# Reading a nanobody interface against a DUF6924 protein

The target is a DUF6924 domain-containing protein from Actinomycetes, and the sequence used may be just one domain of it.

Target sequence: MDRLPEGSGAVVIRTDFTDERAWDQLRTYMDSYAPEGLLVDVRTVDDPRNQGMTTGQLRSLVPDRAEYPYLAVADSGTFASHLAARDRTLLVVDLDEEGPGEVFRAVASSLAEIDANLSLANTDFGDYVEGVGHDGVYRGLEGM

The binder was a nanobody of 112 residues, numbered sequentially along its chain rather than by an antibody scheme.

Starting design: EVQLVESGGGLVQAGGSLRLSCVASGITFEGNITAWYRQPPGNERDWVATINRKKIFYADSVKGRFTVSRDNAKNTLYLQMNSLEPEDTATYYCWDNYDDIWGQGTLVTVSS

Here is the predicted structure of the unmutated complex.
Amino acid sequence: MDRLPEGSGAVVIRTDFTDERAWDQLRTYMDSYAPEGLLVDVRTVDDPRNQGMTTGQLRSLVPDRAEYPYLAVADSGTFASHLAARDRTLLVVDLDEEGPGEVFRAVASSLAEIDANLSLANTDFGDYVEGVGHDGVYRGLEGM
Amino acid sequence: EVQLVESGGGLVQAGGSLRLSCVASGITFEGNITAWYRQPPGNERDWVATINRKKIFYADSVKGRFTVSRDNAKNTLYLQMNSLEPEDTATYYCWDNYDDIWGQGTLVTVSS
């Protein structure tokens, strides 16, 4: 089991390996953030040994010296439906060891916003949890 | 081991009431987003009601008839179903957003 990359920036761990085309489309979409003025450098962990890992197991991959405020996960929920990459959901995991260990799902199109706000401590993790819809998914602007 | 176990389903006459329970073990409902879903026979799973902290949401089809609640001390999610209609016939599932955990379901049959 490989450890997470050291350094800053968004990290997306893949835990479902059943749909390579959907994964490639999602990864390509996330690579496009910078050209659209989104200042997020997304790094992916694409290791089949991570298939089916729980949030608790994923937390053990965080380097001791790393200052990750959160972790994003491409899991079975990410690939469960036929969706465009921007609308696929990622599981967002709070890595604050003093916190309650909360999670929420977010559409991939929101990842750059989430990364910016959590990395700068502009928004508490719990604020995102409160901002999800009835299905537990954060979509940024409700009612659009 | 994480488990959600639903109970309280059964056969009920139209206009009647049932109360479903879902007990969690291996996780704590407090602080999580929890919901009820239902799957009518031969149909897709539909959302029914959600608790997210202080926010409570209902599907339009059940507003005013169903009430979701949670007892954190008993680690239990409830669904009070009143004024039941044959269209409410379904297997009802409990859901928790932590690791996307589902229960096994409890069957509710509403007869005329």
């Amino acid at each position: 089991m490989d450890r997470l990359p050291e350094g800053s920036g968004a990290v997306v761990i893949r835990t479902d390996f059943t749909d390579e085309r959907a994964w490639d489309q999602l990864r390509t979409y996330m690579d496009s953030y910078a050209p659209e003025g989104l200042l997020v450098d997304v790094r992916t962990v694409d290791d089949p040994r991570n298939q089916g890992m729980t949030t608790g197991q994923l937390r053990s991959l965080v380097p001791d010296r790393a200052e990750y405020p959160y972790l994003a996960v491409a899991d079975s929920g990410t690939f469960a439906s036929h969706l465009a990459a921007r609308d696929r959901t990622l599981l967002v995991v709070d890595l604050d060891e003093e916190g309650p260990g909360e999670v929420f799902r977010a559409v991939a199109s929101s990842l750059a916003e989430i990364d910016a706000n959590l990395s700068l401590a502009n928004t508490d993790f719990g604020d995102y949890v409160e901002g999800v819809g009835h299905d537990g998914v954060y979509r940024g602007l409700e009612g659009m | 081991e994480v488990q959600l176990v639903e109970s309280g389903g059964g056969l009920v006459q139209a206009g009647g009431s049932l109360r479903l329970s879902c007990v969690a073990s291996g996780i704590t409902f407090e602080g999580n987003i929890t919901a009820w879903y239902r799957q009518p026979p031969g149909n897709e799973r539909d959302w029914v009601a959600t608790i997210n902290r202080k926010k409570i949401f209902y599907a339009d089809s059940v507003k005013g008839r169903f009430t979701v609640s949670r007892d954190n001390a008993k680690n239990t999610l409830y669904l009070q179903m009143n004024s039941l209609e044959p269209e409410d016939t379904a297997t009802y599932y409990c859901w928790d957003n932590y690791d996307d955990i589902w229960g096994q379901g409890t069957l509710v049959t509403v007869s005329s």

The site spanned helices, strands and loops. At the start, the binder's CDR3 loop met the target's Thr55 and Val103, while CDR2 reached its Glu102, Val129, Glu130 and His134. Nothing here was measured: every structure and outcome is a computed prediction. Each round began from the running best and was compared with it.

## Round 1: G31R and D99S

When G31R and D99S were introduced, predicted binding weakened. In CDR1, Gly31 had only grazed the target's Glu102, whereas CDR3's Asp99 had hydrogen-bonded to the target's Thr55 and its backbone. The variant had no reliable pose, so the cost could not be traced to either change.

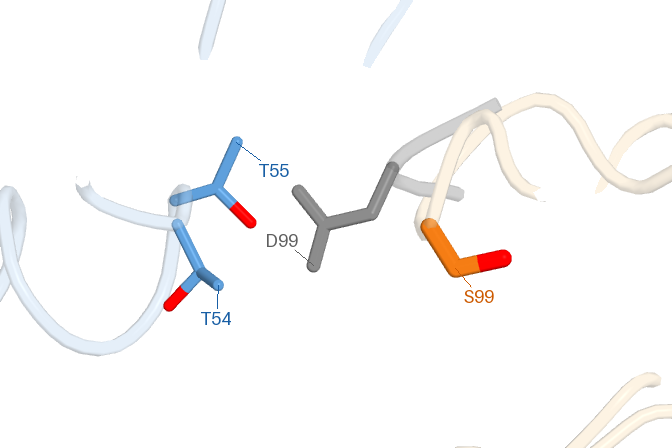
D99S beside target Thr54 and Thr55, with the old side chain gray, the new one orange and target residues blue. These views use one predicted model apiece and draw its polar contacts as dashes; a bond that most other predictions lack is treated as absent in the text.

## Round 2: Y98E

With Y98E made, binding was predicted to be much better. Tyr98, in CDR3, had hydrogen-bonded to the target's Thr55 and rested against its Val103. Glu98 bonded to both the side chain and backbone of Thr55 and lay against the target's Leu91. A carboxylate can accept hydrogen bonds from a hydroxyl and a backbone amide together, which may explain the fit.

The pose also shifted. The binder's Gly31 and Asn32 now engaged target Val103, and its Ile33 reached target Gly136. Binder Asn52 lost its hydrogen bond to target Val129, and binder Arg53 its salt bridge to target Glu130. Y98E was carried forward.

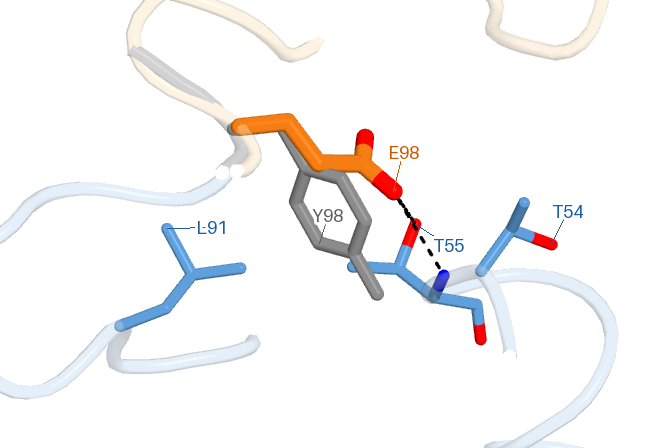
Y98E near target Thr54, Thr55 and Leu91, with the old binder laid onto the new pose.

## Round 3: G26P and N97R

The G26P and N97R variant fell far below the running best in predicted binding. CDR1's Gly26 had merely brushed target Thr54, but CDR3's Asn97 had hydrogen-bonded to target Val103 and Arg105. No dependable pose emerged. The new arginine might have been repelled by Arg105, or proline might have distorted CDR1.

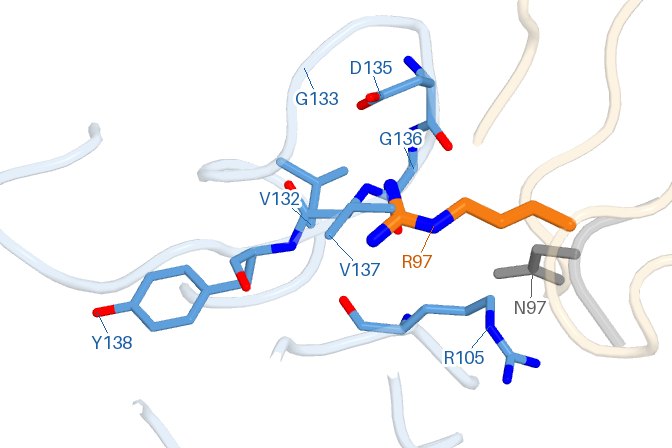
N97R near target Arg105, Asp135 and Gly136, with the variant laid onto the earlier design's pose.

## Round 4: D99E

Following D99E, the binder was expected to bind less tightly. Since round 2, Asp99 had been hydrogen-bonded along the target's Asp75, Ser76 and Gly77, despite Asp75's like charge. Glu99 made only glancing contacts, and new ones elsewhere with target Ser81 and His82 did not compensate. The charge was unchanged, so the extra methylene probably spoiled a close geometric fit.

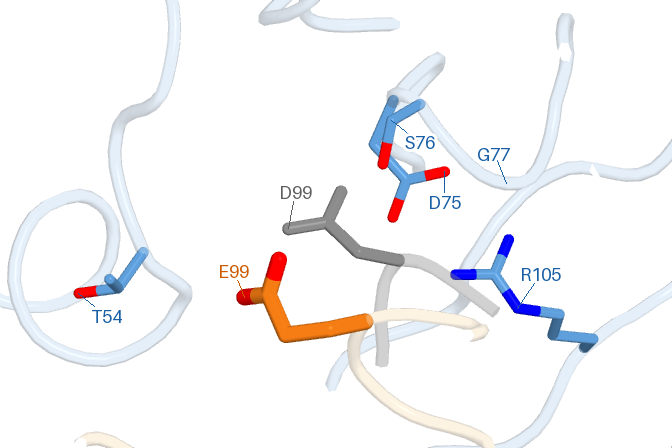
D99E beside target Asp75, Ser76, Gly77 and Arg105.

## Round 5: E30H

E30H likely made the nanobody a looser binder. CDR1's Glu30 had leaned on target Pro100, whereas His30 found no lasting contact. The pose shifted, restoring the CDR2 bonds to target Val129 and Glu130 but pulling binder Gly31 and Asn32 off target Val103. That exchange suggested that CDR1's hold on Val103 was the more valuable.

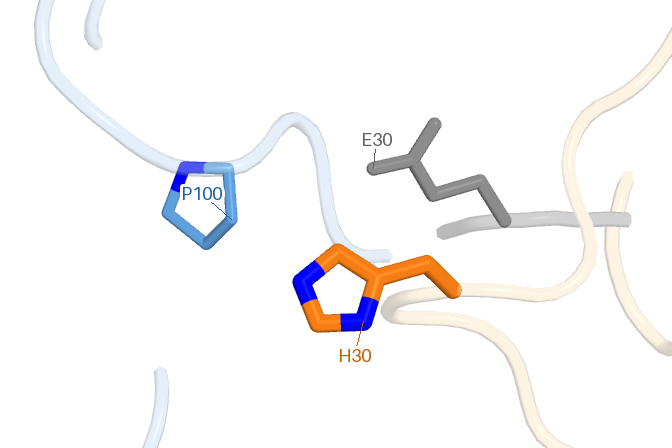
E30H beside target Pro100.

## Round 6: R53K and N97R

For R53K with N97R, the computed verdict was a large loss. CDR2's Arg53 had lain against target Pro100 and formed a salt bridge with target Glu102. Lysine kept the charge but lacked arginine's broad, flat tip. No pose could be trusted. N97R had now appeared in two large losses, making it a suspect, though it was never tested alone.

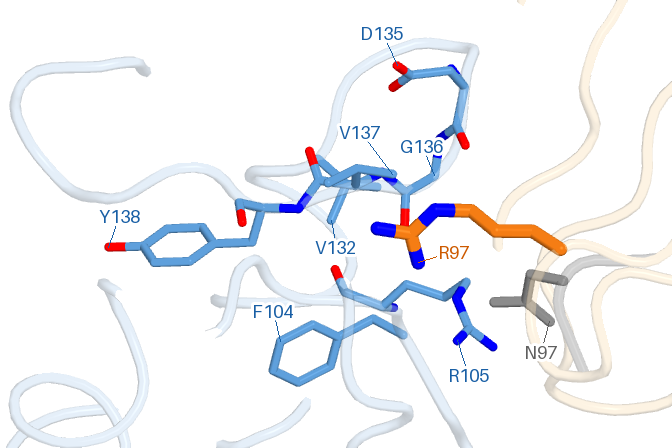
N97R near target Phe104, Arg105 and Asp135, with the variant laid onto the earlier design's pose.

## Round 7: E30F and W95H

Introducing E30F and W95H sharply weakened predicted binding. The binder's Glu30 had contacted target Pro100, and Trp95, at the base of CDR3, had scarcely reached target Asp135. The variant had no settled pose, and those modest contacts did not explain so large a drop.

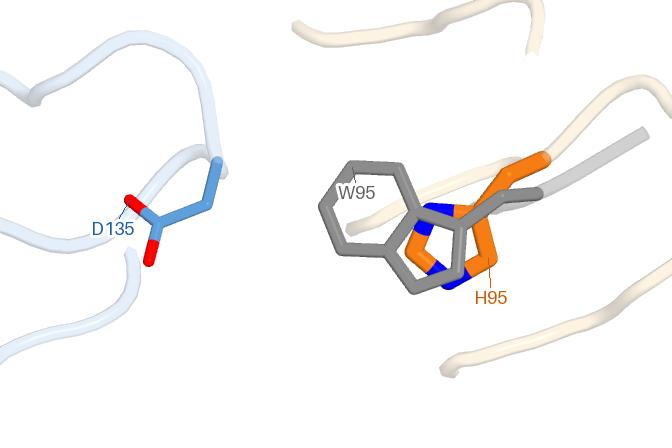
W95H beside target Asp135.

## Round 8: G31R and F57Y

With G31R and F57Y made, binding was likely to be poorer. Binder Gly31 had shared a backbone hydrogen bond with target Val103. In a shifted pose, Arg31 bonded to the backbone of target Gly101 instead, and its positive charge came close to target Arg59. CDR2's Tyr57 sat on target His134 just as Phe57 had. The contacts pointed toward position 31, without isolating it.

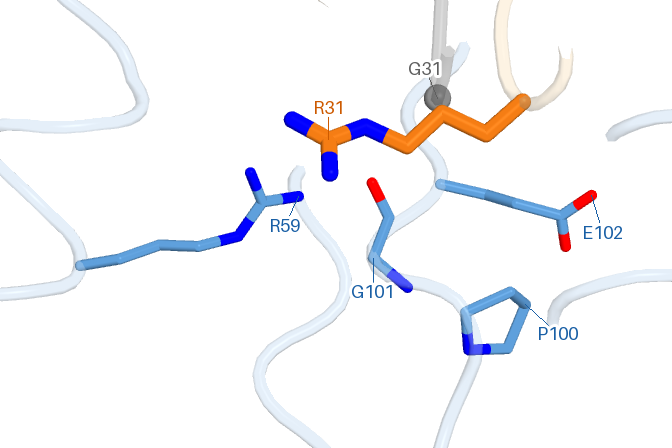
G31R among target Arg59, Pro100, Gly101 and Glu102.

## Round 9: I33Y and D99T

The I33Y and D99T variant greatly underperformed the running best in the prediction. CDR1's Ile33 had fitted against target Phe104 and Gly136, where tyrosine may have been too bulky. Threonine, branched and uncharged, may not have reproduced binder Asp99's bonds around target Ser76. Without a credible pose, both ideas remained untested.

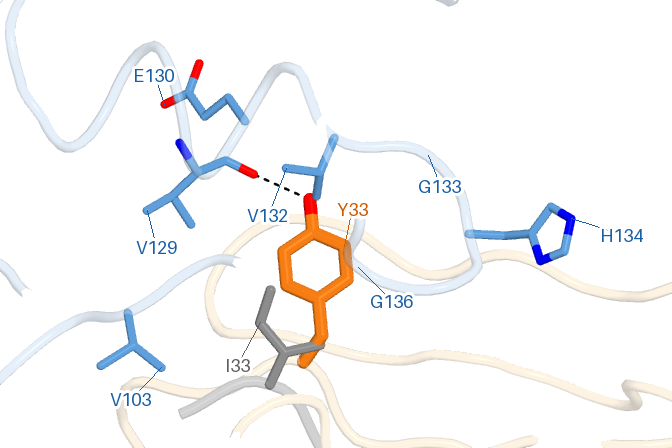
I33Y near target Val103, Val129, Val132 and Gly136.

## Round 10: G26A and N32F

After G26A and N32F, the modelled binder held the target less tightly. Ala26 lost glycine's faint contact with target Thr54. In CDR1, Phe32 still touched target Val103, as Asn32 had, but the neighbouring Gly31 lost its backbone bond and Ile33 left target Gly136. The larger ring may have displaced the loop.

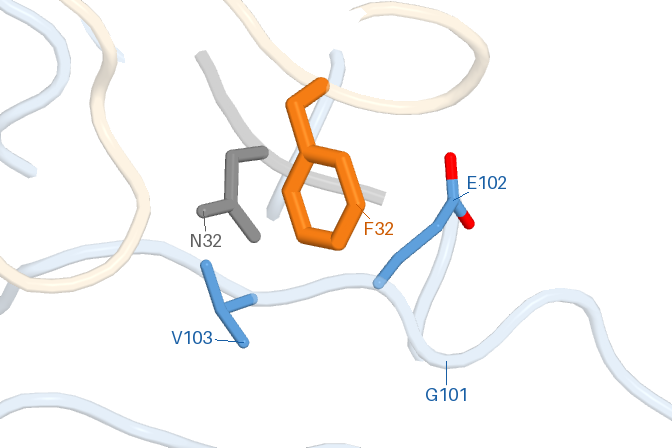
N32F beside target Gly101, Glu102 and Val103.

## Round 11: G31V and I33V

G31V and I33V together gave a binder predicted to be looser. Val31 kept the backbone bond to target Val103 and added contacts from target Pro100 to Glu102. However, the shorter Val33 no longer reached target Phe104, and binder Asn32 lost Val103. Extra contact at one position did not ensure a better interface.

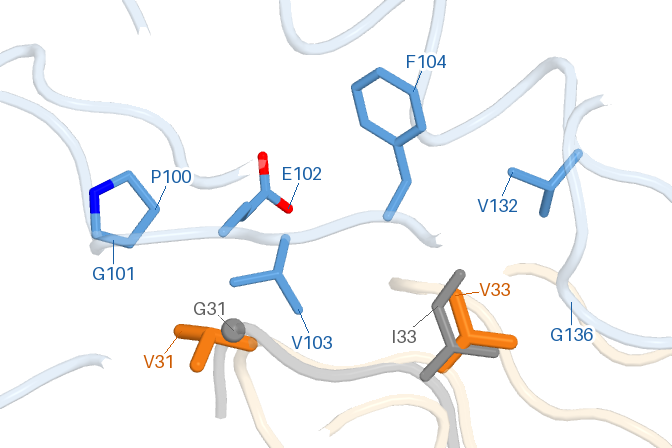
G31V and I33V near target Pro100, Glu102, Val103, Phe104 and Gly136.

## Round 12: E98N and D100T

The predicted verdict on E98N with D100T was a heavy loss. Both changes removed a negative charge from CDR3, where Glu98 had bonded to target Thr55 and Asp100 had rested on target Gly77. No reliable pose was found. Asparagine may have been too short to replace Glu98, though D100T could also have contributed.

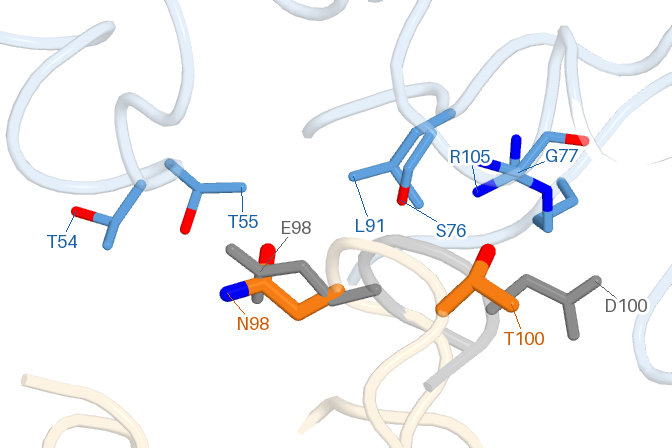
E98N and D100T near target Thr55, Gly77, Leu91 and Arg105.

## Round 13: G31Y

When G31Y was introduced, predicted binding became much weaker. Binder Gly31 had bonded backbone to backbone with target Val103, and the tyrosine variant had no convincing pose. This single change isolated the position. Along with the arginine and valine results, it suggested that the loop needed glycine's small size or flexibility.

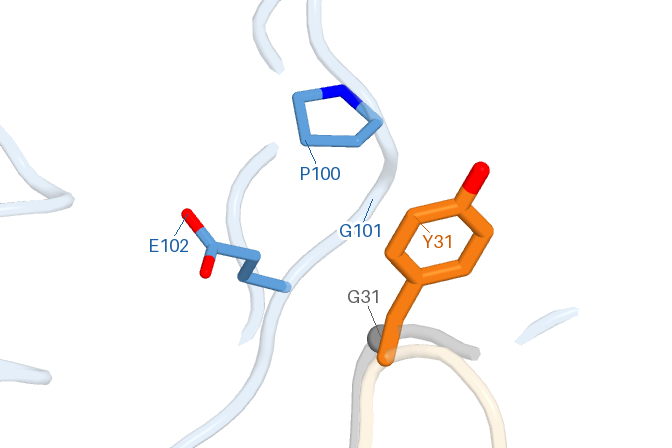
G31Y beside target Pro100, Gly101 and Glu102.

## Round 14: I27L and N97F

With I27L and N97F in place, binding was expected to be poorer. In CDR1, Leu27 lost isoleucine's light touch on target Thr54. Phe97 lay against target Leu91 and Arg105 but made neither of Asn97's hydrogen bonds, and the binder adopted a different pose. The ring may have been too large for the earlier arrangement.

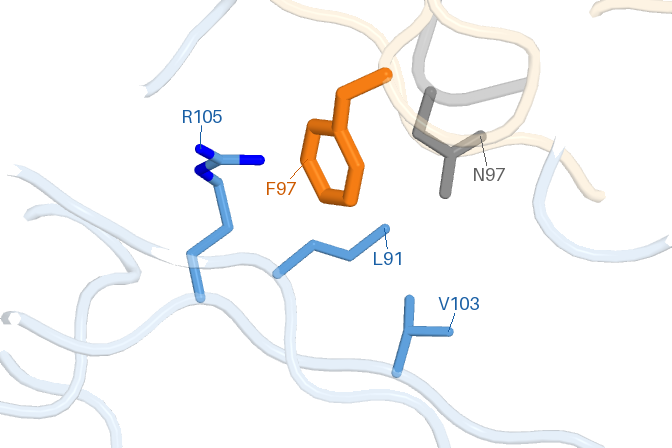
N97F near target Leu91, Val103 and Arg105, with the old binder laid onto the new pose.

## Round 15: F57W and N97S

The F57W and N97S variant outperformed the running best in predicted binding. Binder Phe57 had touched only target His134, while the broader Trp57 also covered Val132 and Gly133. Ser97 gave up asparagine's bond to target Val103 but kept the one from its own backbone to target Arg105. Wider aromatic coverage or a smaller residue at 97 could have helped. Both changes were carried forward.

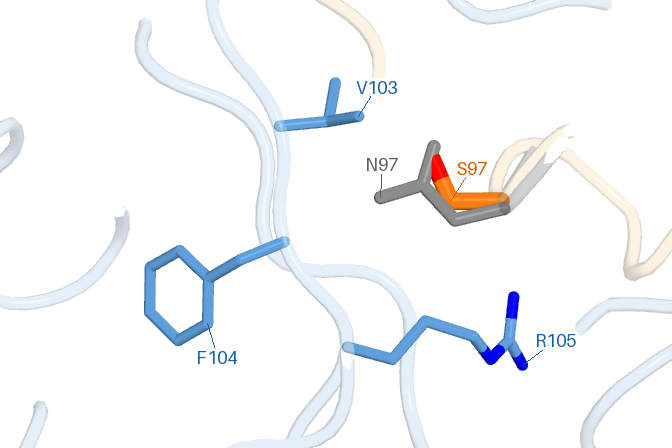
N97S beside target Val103, Phe104 and Arg105.

## Round 16: D99S and D100N

Following D99S and D100N, the binder was predicted to bind far less tightly. Ser99 lost aspartate's hydrogen bonds from target Asp75 to Gly77, and Asn100 only skimmed target Gly77 and Arg105. Binder Asn32 also left target Val103. Losing two acidic groups near the positive Arg105 may have added to the cost.

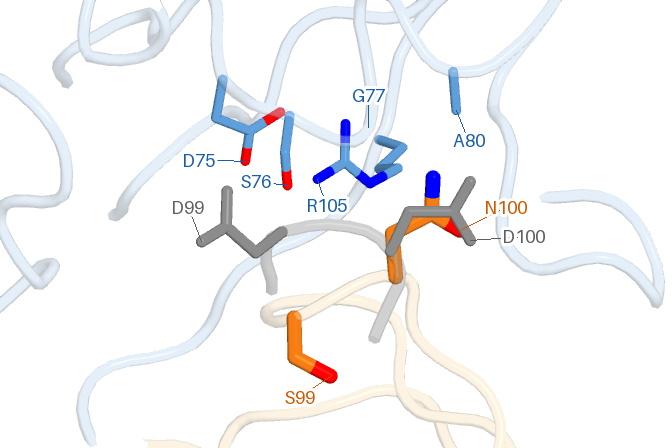
D99S and D100N near target Asp75, Ser76, Gly77 and Arg105.

## Round 17: G26S and N52V

G26S and N52V likely made the nanobody a tighter binder. Ser26, like glycine, only grazed target Thr54. CDR2's Asn52 had hardly met target Val129 and Val132, whereas Val52 settled against Val129, a natural hydrophobic pairing. Binder Arg53 left target Pro100 and gained Gly126, Val129 and Glu130, while binder Lys54 lost Gly126 and Glu130. The contacts favored N52V as the explanation, without proving it. Both changes were kept.

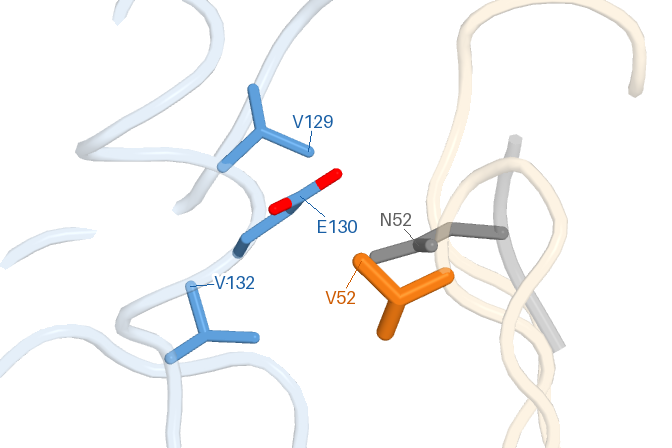
N52V beside target Val129, Glu130 and Val132.

## The final design

The overall best carried G26S, N52V, F57W, N97S and Y98E. It was predicted to bind far better than the start, with a confidently modelled interface.

Final sequence: EVQLVESGGGLVQAGGSLRLSCVASSITFEGNITAWYRQPPGNERDWVATIVRKKIWYADSVKGRFTVSRDNAKNTLYLQMNSLEPEDTATYYCWDSEDDIWGQGTLVTVSS

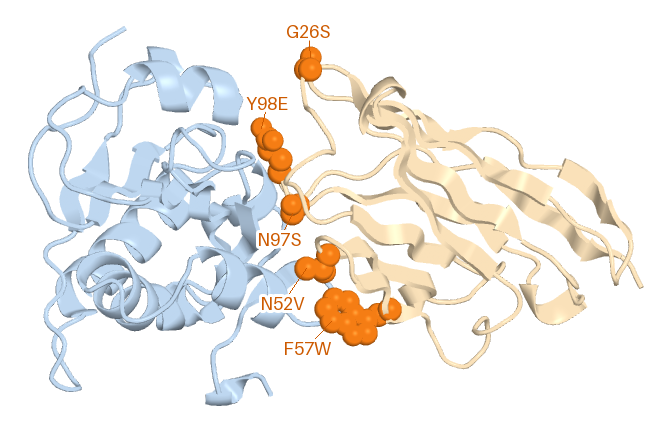
The whole final complex, with the target pale blue, the binder pale orange and side chains that differ from the start as orange spheres.

## What this target wants from a binder

The predictions favored an acidic CDR3 with precise side-chain lengths: Glu98 against target Thr55 and Leu91, Asp99 along target Asp75 to Gly77, and Asp100 beside target Gly77 and Arg105. Single changes supported the first two. At binder position 97, small polar residues appeared in better designs than arginine or phenylalanine did.

In CDR1, they favored keeping Glu30, Gly31 for its backbone bond to target Val103, Asn32 beside it, and Ile33 against target Phe104, Val132 and Gly136. In CDR2, the best model placed hydrophobic Val52 on target Val129 and positive Arg53 between target Glu102 and Glu130, with binder Thr50 and framework Trp47 on target His134. Trp57 arrived in an improved pair but was not among the final model's main contacts, so its role remained uncertain.

The predictions argued against bulk at binder positions 31 to 33 and 97, against replacing Asp99 even with glutamate, and against removing CDR3's negative charges. Much of that evidence came from paired changes, so it is firmest for Gly31, Glu98 and Asp99.